The binding site on transcription elongation factor Spt5 poses a mixed chemical problem. Greasy side chains that favor burial lie beside charged groups and exposed backbone, which need polar partners once water is pushed aside. An antibody has to satisfy both at once. Nothing here has been measured: every structure and outcome is a computed prediction.

The target sequence: MIYSVKTIIGRENVVIEAIANKAKVTSLPIKAIVHPEEIKGYIFVEAELKDVEAAIRDIPHARGIIRTPLPVEELKKFLKPKEIEIKLADGDIIEVIGGPFKGEKGKVKKFVKEKNEVTIELIEVTVPIPVTVNAGLVKVIDAIKKEE

The starting antibody Fv, our first working design: VH: DVQLQESGPSLVKPSQTLSLTCSVTGDSIDFDQWSWIRKFPGNRLEYMGFVFLPGITAYNPSLKSRISITRDTSKNQYYLDLNSVTTEDTATYYCANLEDDYWGQGTLVTVSA VL: DIVLTQSPATLSVTPGNSVSLSCRASQSVSSSLHWYQQKSHESPRLLIKYASTRVSGIPSRFSGSGSGTDFTLSINSVETEDFGMYFCQQDRGPLITFGGGTKLEIK

The predicted pose of the binder on its target:
Amino acid sequence: MIYSVKTIIGRENVVIEAIANKAKVTSLPIKAIVHPEEIKGYIFVEAELKDVEAAIRDIPHARGIIRTPLPVEELKKFLKPKEIEIKLADGDIIEVIGGPFKGEKGKVKKFVKEKNEVTIELIEVTVPIPVTVNAGLVKVIDAIKKEE
Amino acid sequence: DVQLQESGPSLVKPSQTLSLTCSVTGDSIDFDQWSWIRKFPGNRLEYMGFVFLPGITAYNPSLKSRISITRDTSKNQYYLDLNSVTTEDTATYYCANLEDDYWGQGTLVTVSA
Amino acid sequence: DIVLTQSPATLSVTPGNSVSLSCRASQSVSSSLHWYQQKSHESPRLLIKYASTRVSGIPSRFSGSGSGTDFTLSINSVETEDFGMYFCQQDRGPLITFGGGTKLEIK
Repeated sequence: MIYSVKTIIGRENVVIEAIANKAKVTSLPIKAIVHPEEIKGYIFVEAELKDVEAAIRDIPHARGIIRTPLPVEELKKFLKPKEIEIKLADGDIIEVIGGPFKGEKGKVKKFVKEKNEVTIELIEVTVPIPVTVNAGLVKVIDAIKKEE
Repeated sequence: DVQLQESGPSLVKPSQTLSLTCSVTGDSIDFDQWSWIRKFPGNRLEYMGFVFLPGITAYNPSLKSRISITRDTSKNQYYLDLNSVTTEDTATYYCANLEDDYWGQGTLVTVSA
Repeated sequence: DIVLTQSPATLSVTPGNSVSLSCRASQSVSSSLHWYQQKSHESPRLLIKYASTRVSGIPSRFSGSGSGTDFTLSINSVETEDFGMYFCQQDRGPLITFGGGTKLEIK
């Protein structure tokens, strides 16, 4: 089951690390520990209630357990994919880090976020032909201020 | 001292929406789970659901198509909306924090033509 | 749904005698079983949490036992203020259920 553990706001990740270390050392059967970034003052622990109680005992900044577990489906709404959202803007200078253009540098001309594709104009070539590559295969080396 | 107080209509017509408010004093509803429970004639208790943090709710599956539990933290209130009521929804409705054992006094809602 | 079956439905007792109230779950709830008292015209009050842990302020004549599927609330030497309804409640999962209740009444 998924249990909500109360924490001091701002100390959620410290509590997670402490519980994870204690569970390893004491062989507590904790299946998962999560802290969605949007949620302050709570972490969520998948285990039997008695094991959650044992895990938080004497952990600084852990303040208790809400006894009624949460539905997994409602928590999943906050568990966004870990994939880094790529922020590329026109004019950014990038280096291609994989694929057939690895090692080339280019200026961003177009970023299609839905397809994870970026069109760049290669800087170090004699023909200014745009090239489209996967955005996961580029590294920003000189960025224009990101839009907010 | 924490107090919970149910408010809303005592009579609702079939097919209408039953809407109740729980006003909480002495504690903040920003934290913990906040529930609605009803007691039917004949003393049967039914757990209806809870609200917990923005966007986290749990509802009794038998009610899931008709129920909404929401909160307004600026007013320290949470709400029950039960759509398309029938006479079978006649009950005493309680708001509660089950973790700390805080209950309202209960409000009888009668569904009648 | 986890169904909680309470028995007996009504229990008549002379004050001073001891009683036991039964709650049986349709599947294991481990120790996630709690007992409430509800007197006439009052809201429910938690007596026992986690099958056997008495809530602060509850008289020592109340005790709970059991785990898994079979649970008992015991009242040693019933007092006149103890008459009313008693419910078990489980929260093994997010869907909370209550038992049908036992009415404790004066014999």

Numbering runs sequentially along each chain. Antibody residues carry a VH or VL tag, and untagged residues belong to Spt5.

VH F50, in CDR-H2, rests against L70. VL D91, in CDR-L3, forms a salt bridge with R67 and a hydrogen bond with T68. Is the VH F50I/VL D91S mutant predicted to retain less affinity than the working design? Yes, far less. No reliable pose emerges, so there are no new contacts to read. Both side chains shrink and may fall short of their partners.

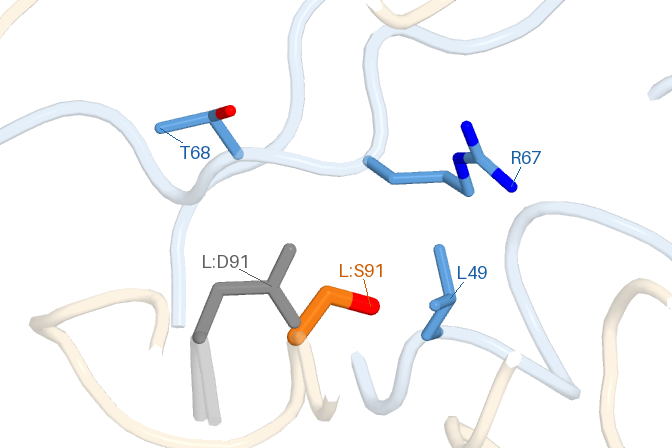
VL D91S beside L49, R67 and T68, with the old side chain gray, the new one orange and target residues blue. Each close-up shows one of several predicted models, with close polar atoms joined by dashes; the text goes by what most predictions agree on, which may be fewer bonds.

VH F52 nestles among S4, Y42, F44, I66 and L70, while VL R92 pairs with E48. Is VH F52Y/VL R92P better, worse or a tie? Much worse, by prediction, with no trustworthy pose. A hydroxyl may be unwelcome in that largely greasy patch, and proline cannot form arginine's salt bridge, but either could be responsible.

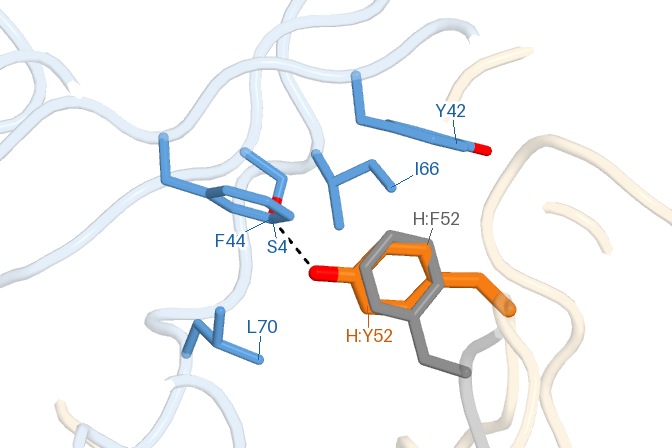
VH F52Y with S4, Y42, F44, I66 and L70.

In CDR-H1, VH D32 makes a salt bridge with K6 and a backbone hydrogen bond to Y42. VH L53 leans on I39 and Y42. Does VH D32L/L53W strengthen or weaken the modelled complex? Neither, although the pose changes. The leucine only grazes Y42, while the tryptophan spreads across I39, F44, L70, E74, L75 and F78. Extra burial may offset the lost polar bonds. The working design stays.

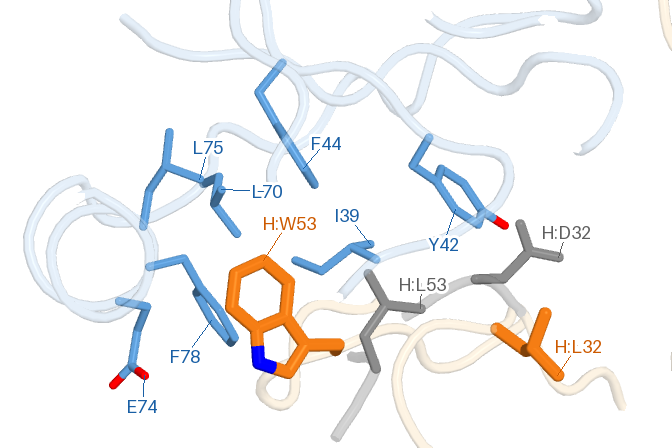
VH L53W and D32L with I39, Y42, F44, L70, E74, L75 and F78.

VH E99, in CDR-H3, lies against R67 and hydrogen-bonds to its backbone. Changing it along with the K6 partner gives VH D32S/E99L. Is this mutant expected to hold less affinity? Yes, much less. In a different pose, the serine hydrogen-bonds to Y42 and the leucine settles on G64, I65 and I66. Removing the acids that face K6 and R67 plausibly costs the antibody its register.

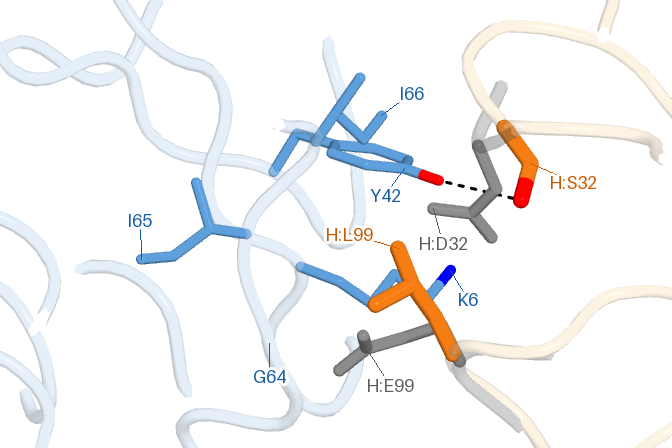
VH E99L and D32S with K6, Y42, G64, I65 and I66, the old binder laid onto the new pose.

VH G55 just skims E74, K77 and F78, and VL Y50, in CDR-L2, covers L49 and R67. Better, worse or tie for VH G55Q/VL Y50F? A predicted tie, so neither mutation is kept. The glutamine reaches F78 and VH I56 gains E74, but VH L53 lets go of Y42. Phenylalanine keeps tyrosine's contacts, suggesting that the ring matters more than the hydroxyl.

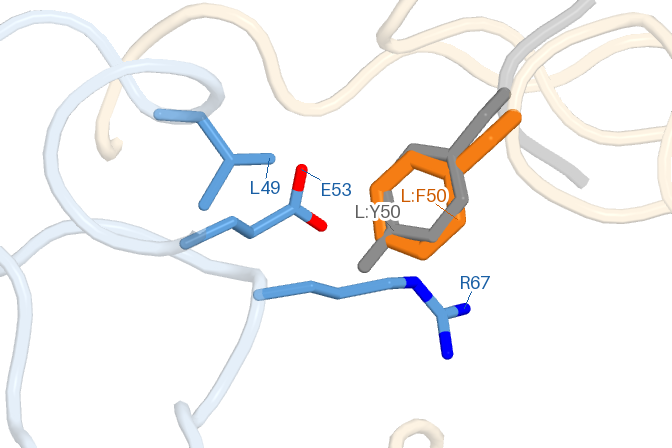
VL Y50F with L49, E53 and R67.

VH L53M/E99V changes the leucine on I39 and Y42 and the glutamate on R67. Does it strengthen or weaken the complex? It is predicted to weaken it greatly, and the pose becomes uncertain. Valine cannot make glutamate's side-chain hydrogen bond, a likely cost, though the methionine may contribute.

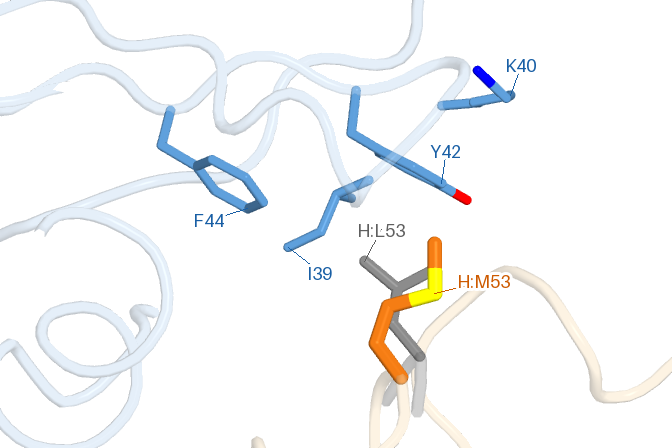
VH L53M with I39, K40, Y42 and F44.

Within CDR-L3, VL D91 holds R67 and T68, and VL P94 lies along P69, L70 and P71. Does VL D91N/P94S retain less predicted affinity? No, it holds more, and becomes the working design. The asparagine gives up the salt bridge but hydrogen-bonds to T68 and the R67 backbone. The serine keeps P71, and VH G55 gains a backbone hydrogen bond to K77. An amide preserves aspartate's shape and may be easier to bury, while serine may relax the loop. The two share the credit.

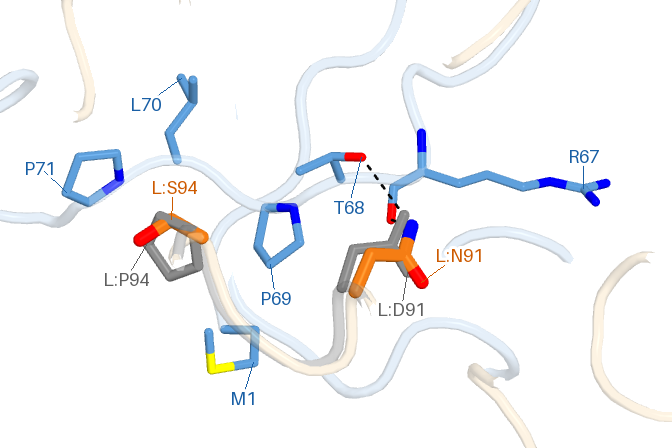
VL P94S and D91N with M1, R67, T68, P69, L70 and P71.

Now VH E99 touches I66 and R67, and VL N91 bonds to T68 and the R67 backbone. Where does the shortened pair VH E99D/VL N91S fall: better, worse or tie? Far worse, in the prediction. The aspartate keeps glutamate's contacts and adds a salt bridge with R67. The serine bonds to Y3 and the R67 backbone but loses T68, and VH T57 loses its backbone bond to E74. Those losses may matter, though the contacts hardly explain so large a drop.

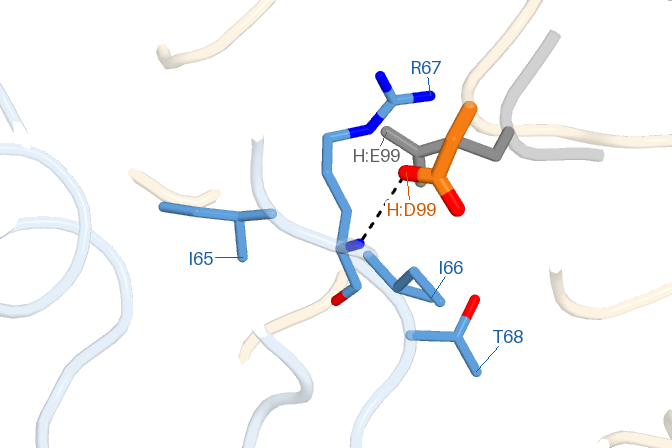
VH E99D with I65, I66, R67 and T68.

VH F31 sits on Y42, near VH F52 in its greasy patch. Does VH F31Y/F52A strengthen or weaken the modelled complex? It weakens it sharply. The tyrosine reaches I9, K40 and Y42, but the alanine scarcely meets Y42 and I66. The pose shifts, separating VH Q33 from the T68 backbone, VH F50 from L70 and VH G55 from K77. A methyl group is probably too small to fill the space.

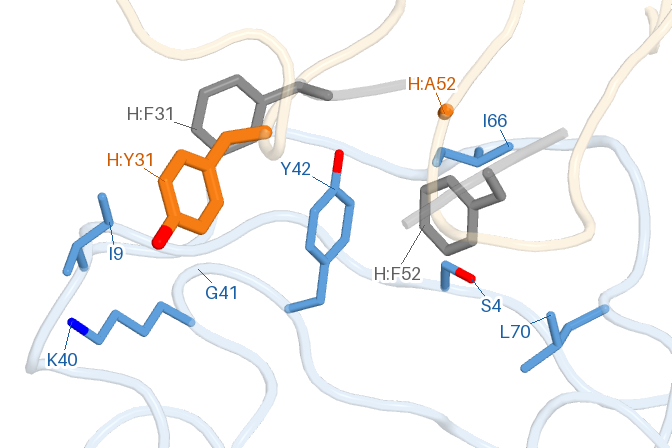
VH F31Y and F52A with S4, I9, K40, G41, Y42, I66 and L70.

VH F52L/P54G changes that same central ring and a proline that only brushes F78. Is less affinity expected? Yes, plainly less. The leucine touches only Y42, and the glycine hardly reaches I39 and F78. VH F31 gains contacts, but the VH Q33 bond to the T68 backbone and the VH G55 bond to K77 disappear. Swapping proline for glycine may loosen CDR-H2 around the smaller side chain.

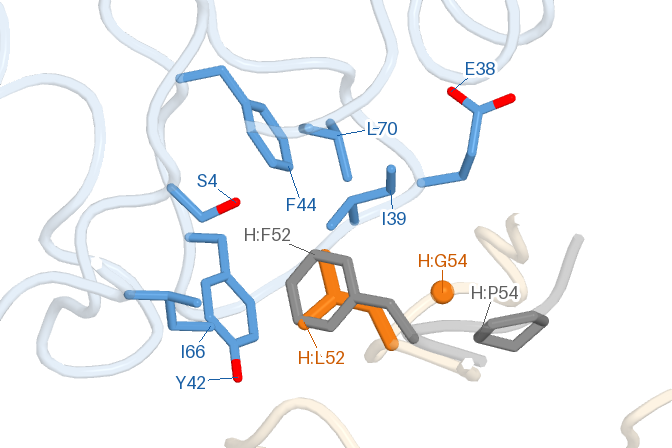
VH F52L and P54G with S4, E38, I39, Y42, F44, I66 and L70.

VH E99 still meets I66 and R67, and VL S94 meets P71. Is the bulkier VH E99Y/VL S94M better, worse or tied? Predicted to be much worse, with no dependable placement on Spt5. Crowding or the loss of the acid beside R67 could be the cause.

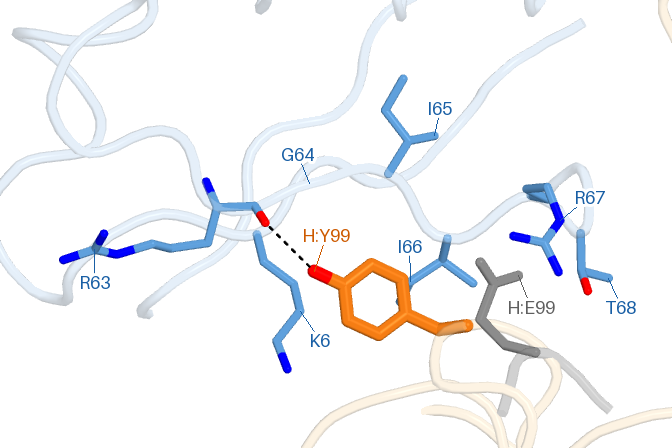
VH E99Y with K6, R63, G64, I65, I66, R67 and T68.

VH T57 bonds to E74 through its backbone, and VH E99 to the backbone of R67. Does VH T57S/E99S strengthen or weaken the complex? The model has it much weaker and cannot settle on a pose. Serine could in principle keep a backbone bond, so suspicion falls more on the missing glutamate.

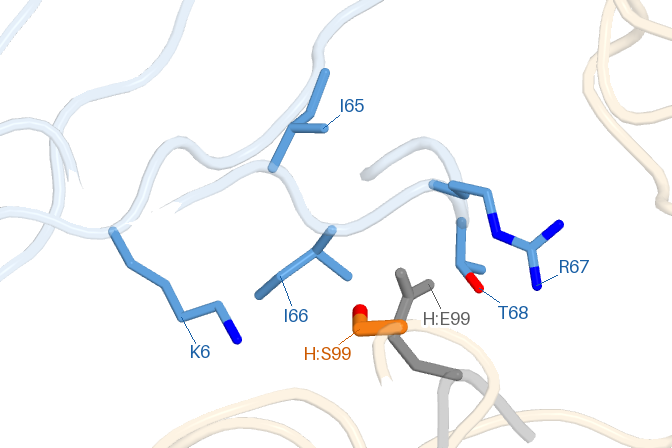
VH E99S with K6, I65, I66, R67 and T68.

VH F52 spans S4, Y42, F44, I66 and L70, whereas VH D101, in CDR-H3, has no lasting target contact. Does VH F52L/D101G retain less predicted affinity? No, it holds more, and both mutations join the working design. The leucine touches Y42 and L70, VH F31 gains K6 and G41, and VH I56 gains L70. The glycine stays clear of Spt5, so any effect is presumably indirect, through loop shape or charge. Since VH F52L fared worse alongside VH P54G, its companion mutation evidently matters.

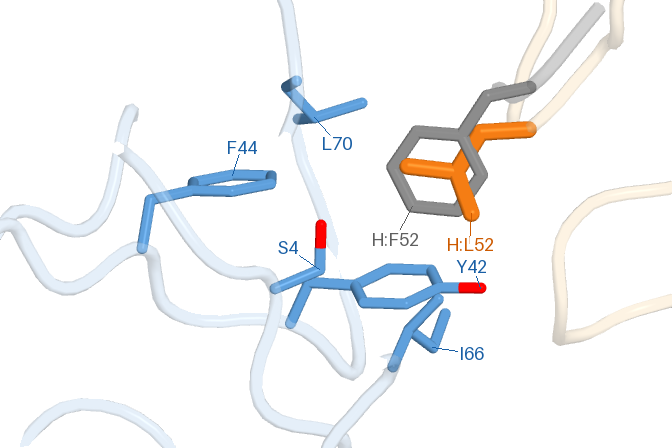
VH F52L with S4, Y42, F44, I66 and L70.

VH Q33 lies on I66 and T68 and bonds to the T68 backbone, while VH A58 touches P71. Better, worse or tie for VH Q33L/A58V? A computed tie, leaving the working design unchanged. Both new side chains keep their neighbors, but leucine cannot make the hydrogen bond. New bonds from VH E99 to T68 and from VL S94 to the P69 backbone may compensate.

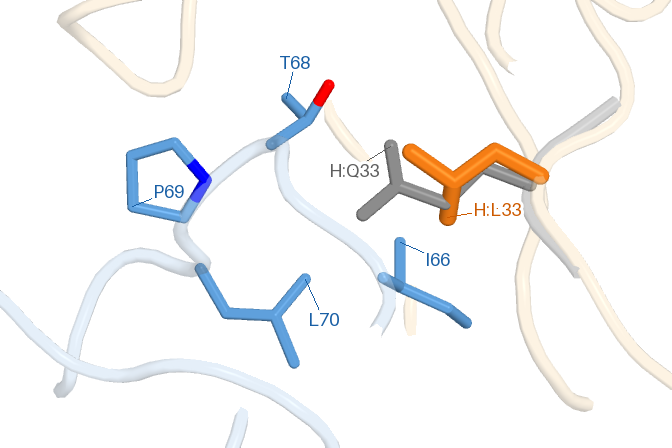
VH Q33L with I66, T68, P69 and L70.

The VH G55 backbone bonds to K77, and VL N91 touches and bonds to T68. Does VH G55S/VL N91G strengthen or weaken the predicted complex? It weakens it severely, leaving no credible pose. VH position 55 earlier took glutamine in a tie, so the loss of the amide at T68 seems the likelier cause.

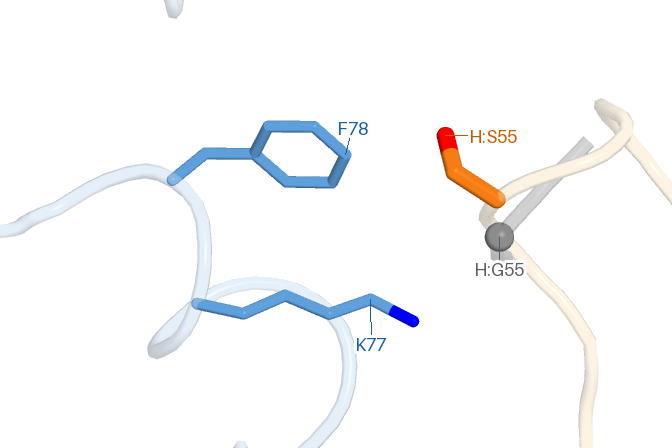
VH G55S with K77 and F78.

VH F50W/VL N91Q enlarges both the ring on L70 and the amide on T68. Is this mutant expected to retain less affinity? Yes, far less. The tryptophan covers L70 and P71, and the glutamine touches R67 while still bonding to T68. Yet VH Q33 slips from the T68 backbone to its side chain, and VL S94 loses L70. Added bulk may be displacing neighbors.

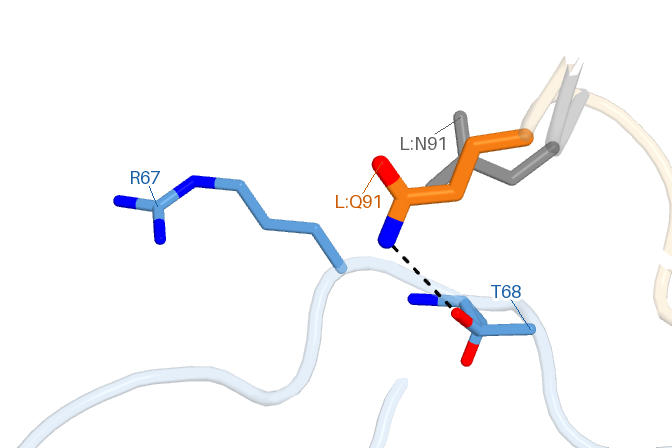
VL N91Q with R67 and T68.

The best design overall carries VH F52L/D101G and VL D91N/P94S. It is predicted to bind far better than the start, with a confidently modelled interface.

Its sequence: VH: DVQLQESGPSLVKPSQTLSLTCSVTGDSIDFDQWSWIRKFPGNRLEYMGFVLLPGITAYNPSLKSRISITRDTSKNQYYLDLNSVTTEDTATYYCANLEDGYWGQGTLVTVSA VL: DIVLTQSPATLSVTPGNSVSLSCRASQSVSSSLHWYQQKSHESPRLLIKYASTRVSGIPSRFSGSGSGTDFTLSINSVETEDFGMYFCQQNRGSLITFGGGTKLEIK

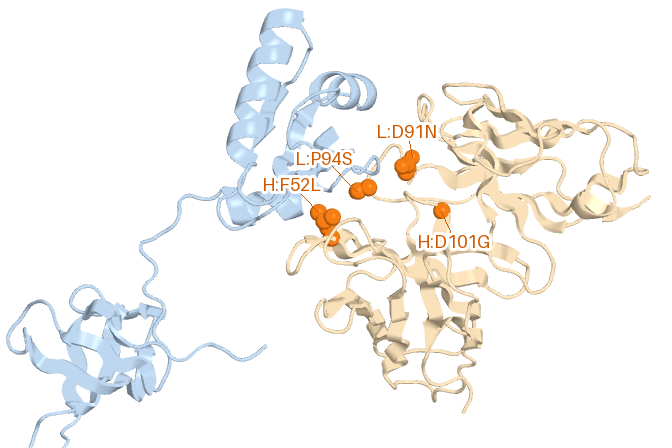
The whole final complex, with Spt5 pale blue, the antibody pale orange and the changed side chains as orange spheres.

So what does Spt5 want? At the R67 and T68 loop, the predictions favor polar partners of the right length: glutamate at VH 99 and asparagine at VL 91, with an aromatic ring at VL 50 over L49 and R67. Every mutant that replaces that glutamate fares far worse, as does every one with serine, glycine or glutamine at VL 91, though each carries a second mutation.

Across I39, Y42, L70 and F78, the predictions favor hydrophobic cover from VH F31, F50, L52, L53 and I56. VH 52 accepts phenylalanine or, in the right company, leucine, while mutants with alanine or tyrosine there do badly. Small residues at VH 58 and VL 94 suit P71. Around the edge, the favored design keeps salt bridges from VH D32 to K6 and VL R92 to E48, and backbone bonds from CDR-H2 to E74 and K77. The models argue against stripping the polar groups from the R67 and T68 contact, or adding bulk beside it simply to touch more surface.